The target is a DUF2653 family protein from Bacillaceae.

Target sequence: MILLLNEQEIIDGVCVFVANKYDVEPQDVNLQELSYNKSVGFTANATFRGHYNADTLDTEDISEGIVLFLEEFHSFNPDVMTVELKFHKNIFSAEVRVNEDKKTIIL

Starting nanobody (VHH), numbered sequentially along the chain rather than by an antibody scheme: EVQLVESGGGLVQTGGSLRLSCTASGSISDFLLMGWYRQVPGTQYELVAGILEYDILVYEDSVKGRFTISRDNAKNTLYLQMNSLKPEDTGMYYCAGIRKVNGRRSWGQGTQVTVSS

Computed backbone of the complex, before any changes:
């Protein structure tokens, strides 16, 4: 099964990652920048309430945040997720492959 | 109660296209999740495509790149554009959704899709 995520869902994943890392609420996190560079890959910069320093996330951090965000859905309690971040024509997106029994995914 | 009504099914040749529509008697923006399921007689329902919370799209592996799910809130309609149809796509297609307010699932009556060789 394949999930397609737009830029907003990637941003939501970044916010969940930072919130989890610093024990704050996702609503307290402000994304400053989501970037792609061929040499370094995907990166994100975020700030959060109570801390004035930006946190810089790499591709693996962003991917972990997407997994954490998706685990909040009851219908996405899979054993394994594989995240592929994409940047095409200045549009960010993600594809998530979910390796699970079709019977456990309920809409 | 909210009713879901499917249309657009029919007989089509391999490689052809169909567009399924699902119209809600209420507002489709009231649904948490909406999707298309299909069933070959004697089998379980399988998810074909869905629109989830945060507008995350989900596709069965065999339809990804051929089928496109979309919705038009102004028309209270969920769509499934089916391109490059194969005989394996033959089945009864159902629209389904989960209401935000109570988590209750609604199903349509189904529309038949038949893909000939």

None of these binders has been made or tested, so all structures and effects on binding are computed predictions.

## Variant 1: Y54->F and I56->F

Both replacements are in the binder's CDR2, where Y54 rests against target E9 and F69, and I56 against target L5 and E9. Predicted binding is much weaker, and the starting sequence remains the working design. The variant cannot be placed reliably on the target. Position 54 loses only a hydroxyl while 56 gains a bulky ring, so crowding at 56 is plausible, but the effects cannot be separated.

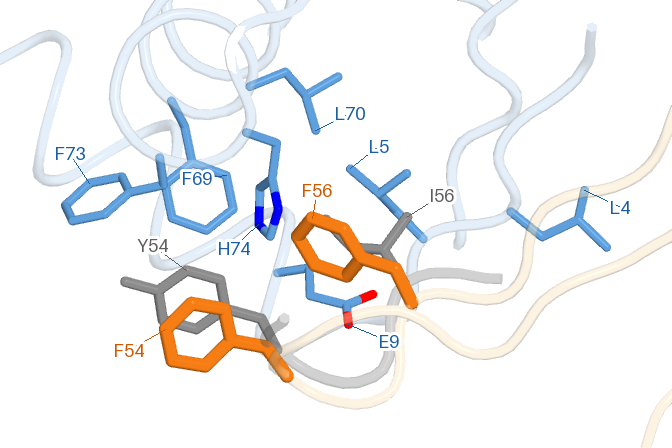
Binder Y54->F and I56->F near target L5, E9 and F69, with old side chains in gray, new ones in orange and target residues in blue. Each close-up shows one of several predicted models, with close polar atoms joined by dashes; some don't hold up in repeat predictions, and the text doesn't count them.

## Variant 2: Y54->M and I56->H

The same pair, which covers target L5, E9 and F69, now receives a flexible methionine and a polar histidine. The result is a large predicted loss, and neither is kept. There is no dependable bound structure to inspect. Histidine may be a poor substitute for isoleucine beside the target's leucine, though methionine could also contribute.

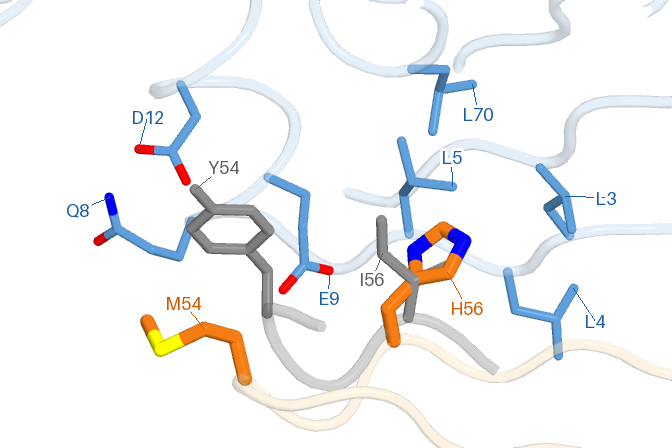
Binder Y54->M and I56->H, laid onto the earlier design's pose, near target L5, E9 and D12.

## Variant 3: G50->R and E53->F

In CDR2, binder G50 has no consistent target contact, and E53 only grazes target F73. The modelled interface deteriorates sharply, so the working design stays as it is. The binding geometry becomes uncertain. A glycine without contacts does not necessarily have free space around it, and a long, charged arginine may not fit here.

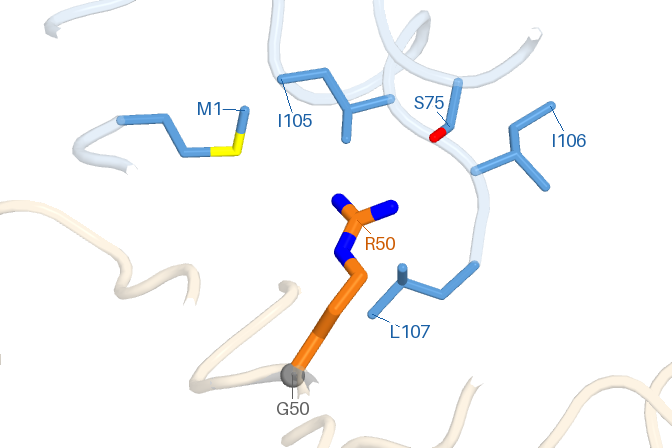
Binder G50->R, overlaid on the earlier pose, near target I105, I106 and L107.

## Variant 4: E53->Y

This time binder E53, with its faint contact to target F73, is replaced alone. Predicted binding is weaker, and the glutamate stays. An aromatic ring beside a phenylalanine sounds attractive, but no convincing complex emerges. The loop may prefer a well-solvated side chain here, although the contacts do not establish why.

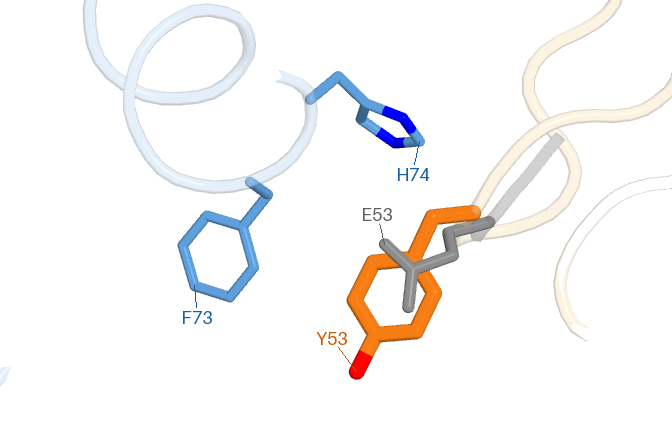
Binder E53->Y beside target F73 and H74.

## Variant 5: G50->V and L57->Y

Binder G50 lacks a steady partner, while L57, also in CDR2, shares a backbone hydrogen bond with L4 in a target strand. Predicted binding is essentially unchanged, and the variant is not adopted.

Y57 keeps the hydrogen bond, as a main-chain interaction allows. V50 brushes target I106, and binder I56 picks up target L3. Meanwhile, binder Y37 loses its hydrogen bond to the target's L107 backbone, and binder Y54 leaves target E9 and F69. These changes may simply cancel.

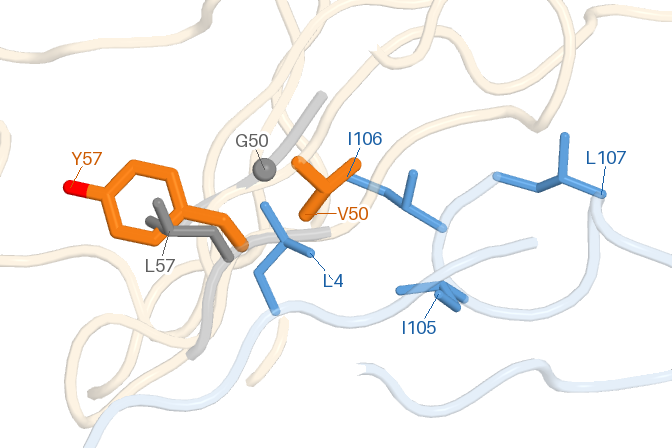
Binder G50->V and L57->Y with target L4, I106 and L107.

## Variant 6: R105->Y

Binder R105, in CDR3, lies against target L107 and hydrogen bonds to its backbone. There is no clear predicted gain or loss, so arginine is retained. Tyrosine preserves the packing without the hydrogen bond. Binder Y37 also loses its bond to L107, and binder Y54 its contacts with target E9 and F69. The contacts alone do not explain why this costs so little.

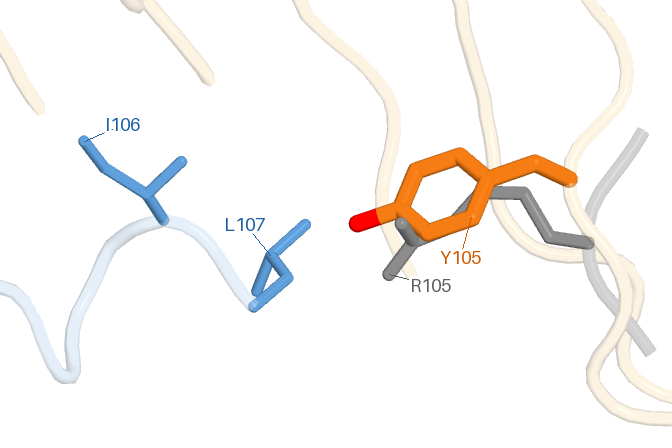
Binder R105->Y next to target I106 and L107.

## Variant 7: I56->G and L57->F

Binder I56 sits against target L5 and E9, and its neighbour L57 pairs with the backbone of target L4. The predicted loss is large, and both original residues stay. No trustworthy arrangement of the complex is found. Since position 57 has already tolerated a ring, suspicion falls on G56, which removes hydrophobic surface and may loosen the backbone beside the strand pairing.

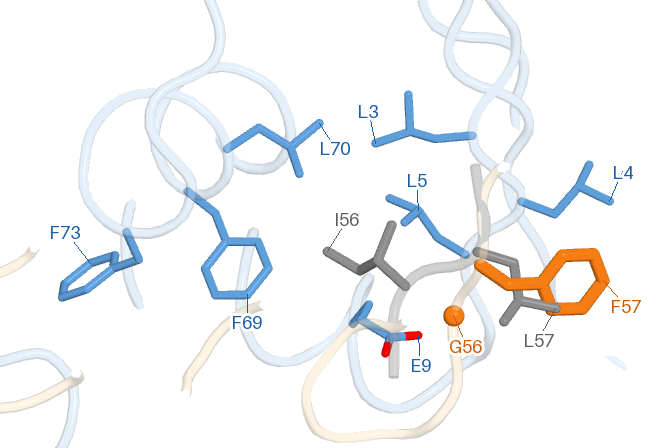
Binder I56->G and L57->F near target L4, L5 and E9.

## Variant 8: Y54->G

This replacement removes the binder ring that lies against target E9 and F69. The modelled interface improves, and the variant becomes the working design.

G54 makes only glancing contact with target N6 and E9, so added packing is an unlikely explanation. Glycine may let the CDR2 turn adopt a more comfortable conformation, or relieve crowding against the target helices. A side chain can touch the target without being an asset.

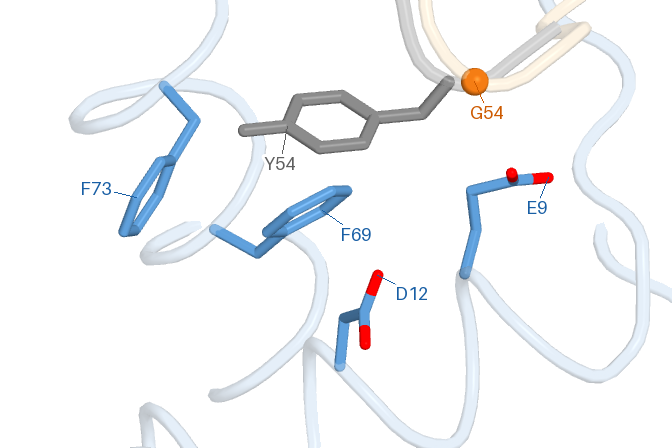
Binder Y54->G near target E9, D12, F69 and F73.

## Variant 9: G50->R and Y59->L

In the new working design, binder G50 just reaches target L107. Y59, in CDR2, forms a backbone hydrogen bond with target I2 and leans on target L4. Predicted binding becomes far weaker, and the pair is dropped. The model gives no reliable placement. Arginine at 50 is shared with variant 3, which suggests it fits poorly, but losing the ring at 59 could matter too.

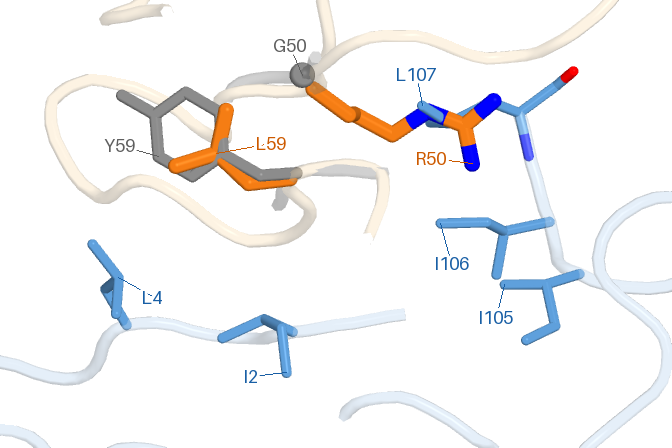
Binder G50->R and Y59->L, superimposed on the earlier pose, with target I2, L4 and L107.

## Variant 10: L33->N and G103->E

Binder L33, in CDR1, contacts target L107, whereas binder G103, in CDR3, has no regular partner. Together the replacements give a predicted gain, and both enter the working design.

N33 still meets L107, and E103 still makes no steady contact. The new packing appears elsewhere, as binder Y37 and R105 both engage target I106. The target's hydrophobic tail may be settling more snugly against the binder, but neither replacement can be credited individually.

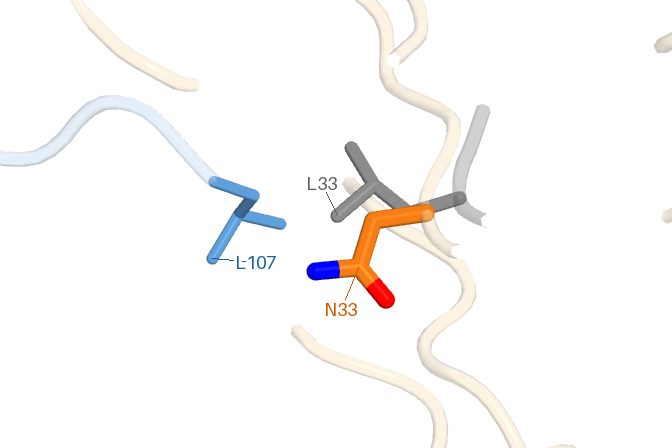
Binder L33->N beside target L107.

## Variant 11: L52->I and Y59->P

Binder L52, in CDR2, nestles against target F76 and L107, while Y59 bonds to the target's I2 backbone and covers its L4. The modelled interface deteriorates severely, and the variant is set aside. Its bound position is unresolved. Proline is the likelier cause, because it lacks the backbone NH used in strand pairing, though branching closer to the backbone at 52 may also hurt.

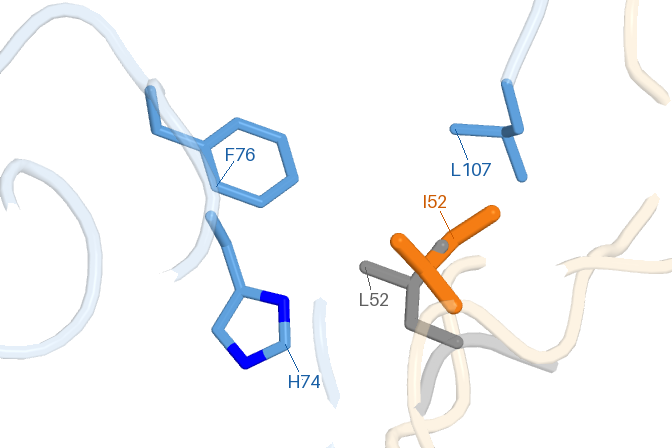
Binder L52->I, laid onto the earlier pose, near target H74, F76 and L107.

## Variant 12: M34->F and G50->K

Binder M34, in CDR1, and G50 each have only marginal contact with target L107. A large predicted loss follows, leaving the working design unchanged. The complex is too uncertain to read contacts from. Like the arginine variants, this one puts a long cation at 50, which probably suits the nearby hydrophobic tail poorly. F34 might separately disturb the nanobody's core.

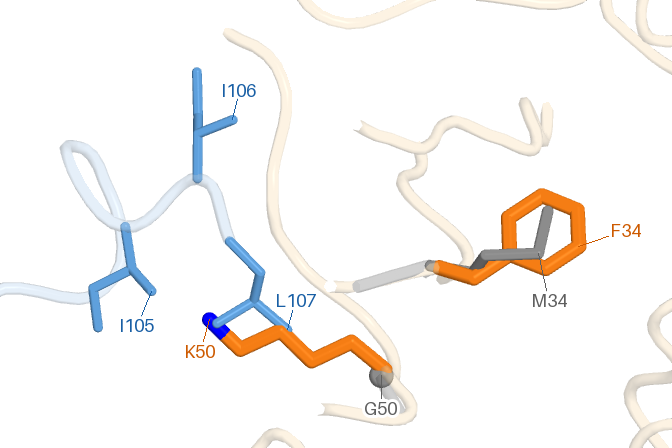
Binder M34->F and G50->K, overlaid on the earlier pose, with target I105, I106 and L107.

## Variant 13: N33->S and Y59->F

Binder N33 touches target L107, and Y59 engages target I2 and L4. Predicted binding holds about level, and the working design keeps N33 and Y59.

Both new residues reproduce the old contacts, suggesting that the hydroxyl at 59 is dispensable. Binder Y37 and R105 lose their packing with target I106, and binder E60 loses its salt bridge to target K102, with no evident net cost.

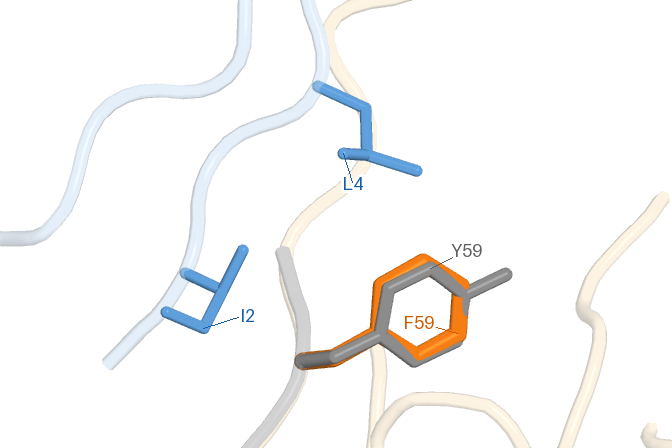
Binder Y59->F beside target I2 and L4.

## Variant 14: L32->K and V58->A

Binder L32, in CDR1, has no persistent target contact, while V58, in CDR2, touches target M1, L3 and L107. Predicted binding is stronger, and both replacements are carried forward.

A58 keeps only the M1 contact, and binder framework residue Q44 now meets target K103. A smaller side chain at 58 may let the proteins seat differently, or lysine may suit a solvent-facing position better than leucine. This variant cannot distinguish those explanations.

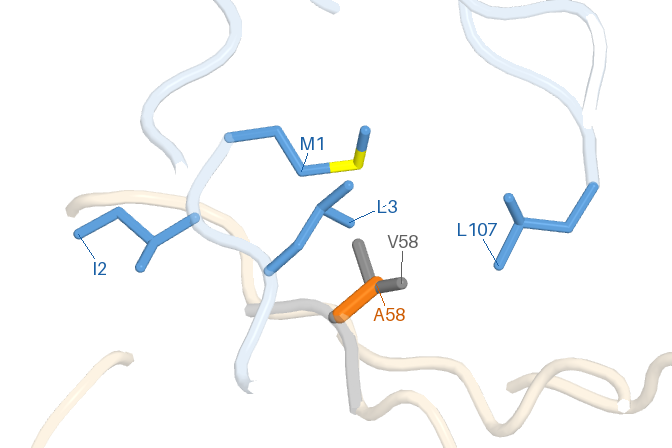
Binder V58->A among target M1, I2, L3 and L107.

## Variant 15: L52->V and I56->V

Each replacement trims one carbon. In the working design, binder L52 contacts target H74, F76 and L107, and I56 contacts target L5, E9 and H74. The predicted loss is large, and neither valine is kept.

Both valines lose H74 and meet target F73, as does binder E53, while V56 also loses L5. Binder N33 gains a hydrogen bond to target S75, but binder D61 ends up near the like-charged target E100. In the framework, Y37 and Q44 lose their packing with target I106 and K103, and E46 loses its salt bridge to target K102. Shortening these side chains appears to shift the whole interface.

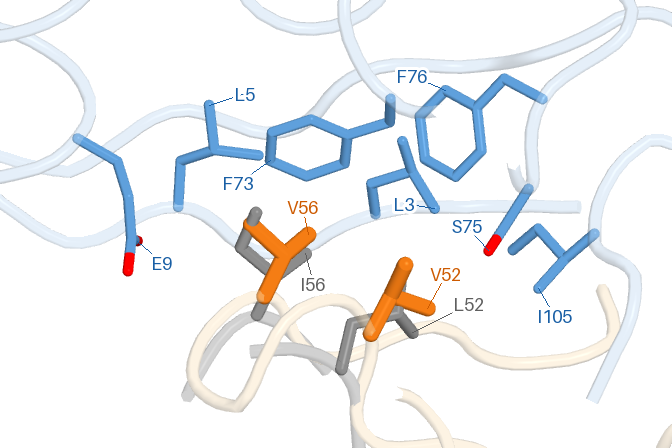
Binder L52->V and I56->V near target L5, E9, F73 and F76.

## Variant 16: L52->A and G54->E

Binder L52 spans target H74, F76 and L107, while G54 skims target N6 and E9. The modelled interface deteriorates greatly, and the working design stands.

A52 retains only L107, and E54 sits close to the target's acidic E9 and D12. Binder N33 gains a hydrogen bond to the L107 backbone as binder Y37 loses one, and binder Q44 and L47 lose target K103 and L107, respectively. Lost hydrophobic packing and charge repulsion probably both contribute.

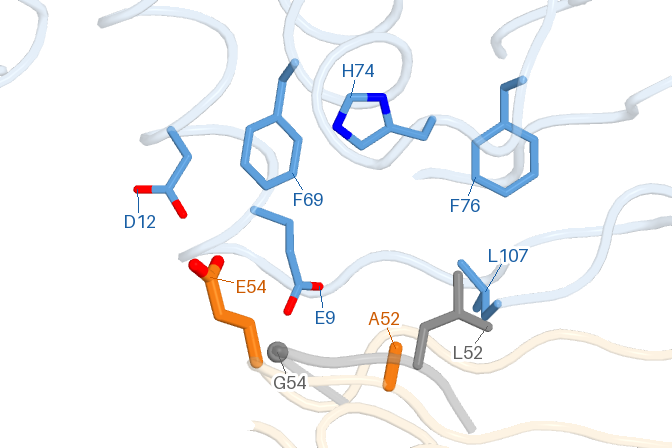
Binder L52->A and G54->E with target E9, D12, H74, F76 and L107.

## The final design

The best design is variant 14, which carries L32->K, L33->N, Y54->G, V58->A and G103->E. Its predicted binding is much stronger than that of the starting nanobody, and its interface is modelled with confidence.

Final sequence: EVQLVESGGGLVQTGGSLRLSCTASGSISDFKNMGWYRQVPGTQYELVAGILEGDILAYEDSVKGRFTISRDNAKNTLYLQMNSLKPEDTGMYYCAGIRKVNERRSWGQGTQVTVSS

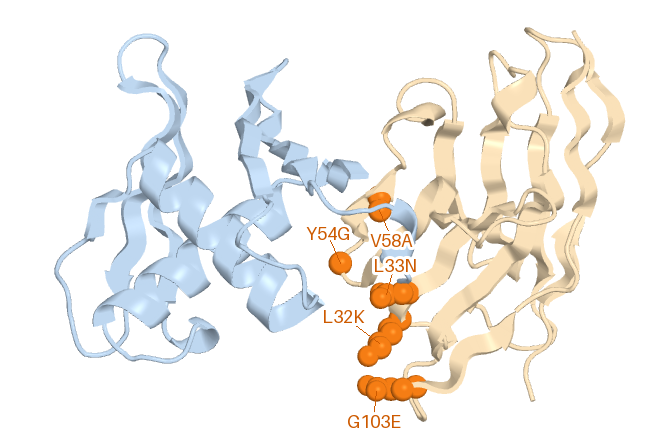
The whole final complex, with the target in pale blue, the binder in pale orange and side chains that differ from the start as orange spheres.

## What this target wants from a binder

The predictions favor a binder that pairs with the target's N-terminal strand and cradles its hydrophobic C-terminal tail. Binder positions 57 and 59 supply backbone hydrogen bonds to target L4 and I2, so they need strand-compatible residues, with tyrosine or phenylalanine fitting at 59. Binder Y37, L47 and R105 surround target I105 to L107, although tyrosine also serves at binder position 105.

In CDR2, the models favor leucine at 52, against target H74, F76 and L107, and isoleucine at 56, against target L5, E9 and H74. Every variant altering either shows a large predicted loss, though always with a second replacement present. Glycine is favored at 54, and alanine fits at 58. Binder framework residues E46, D61 and K64 add salt bridges to target K102, R97 and E95, respectively.

The predictions argue against an aromatic residue at binder position 53 and, on evidence from paired replacements, against long cations at 50, shorter side chains at 52 and 56, proline at 59, and a negative charge at 54 facing target E9 and D12.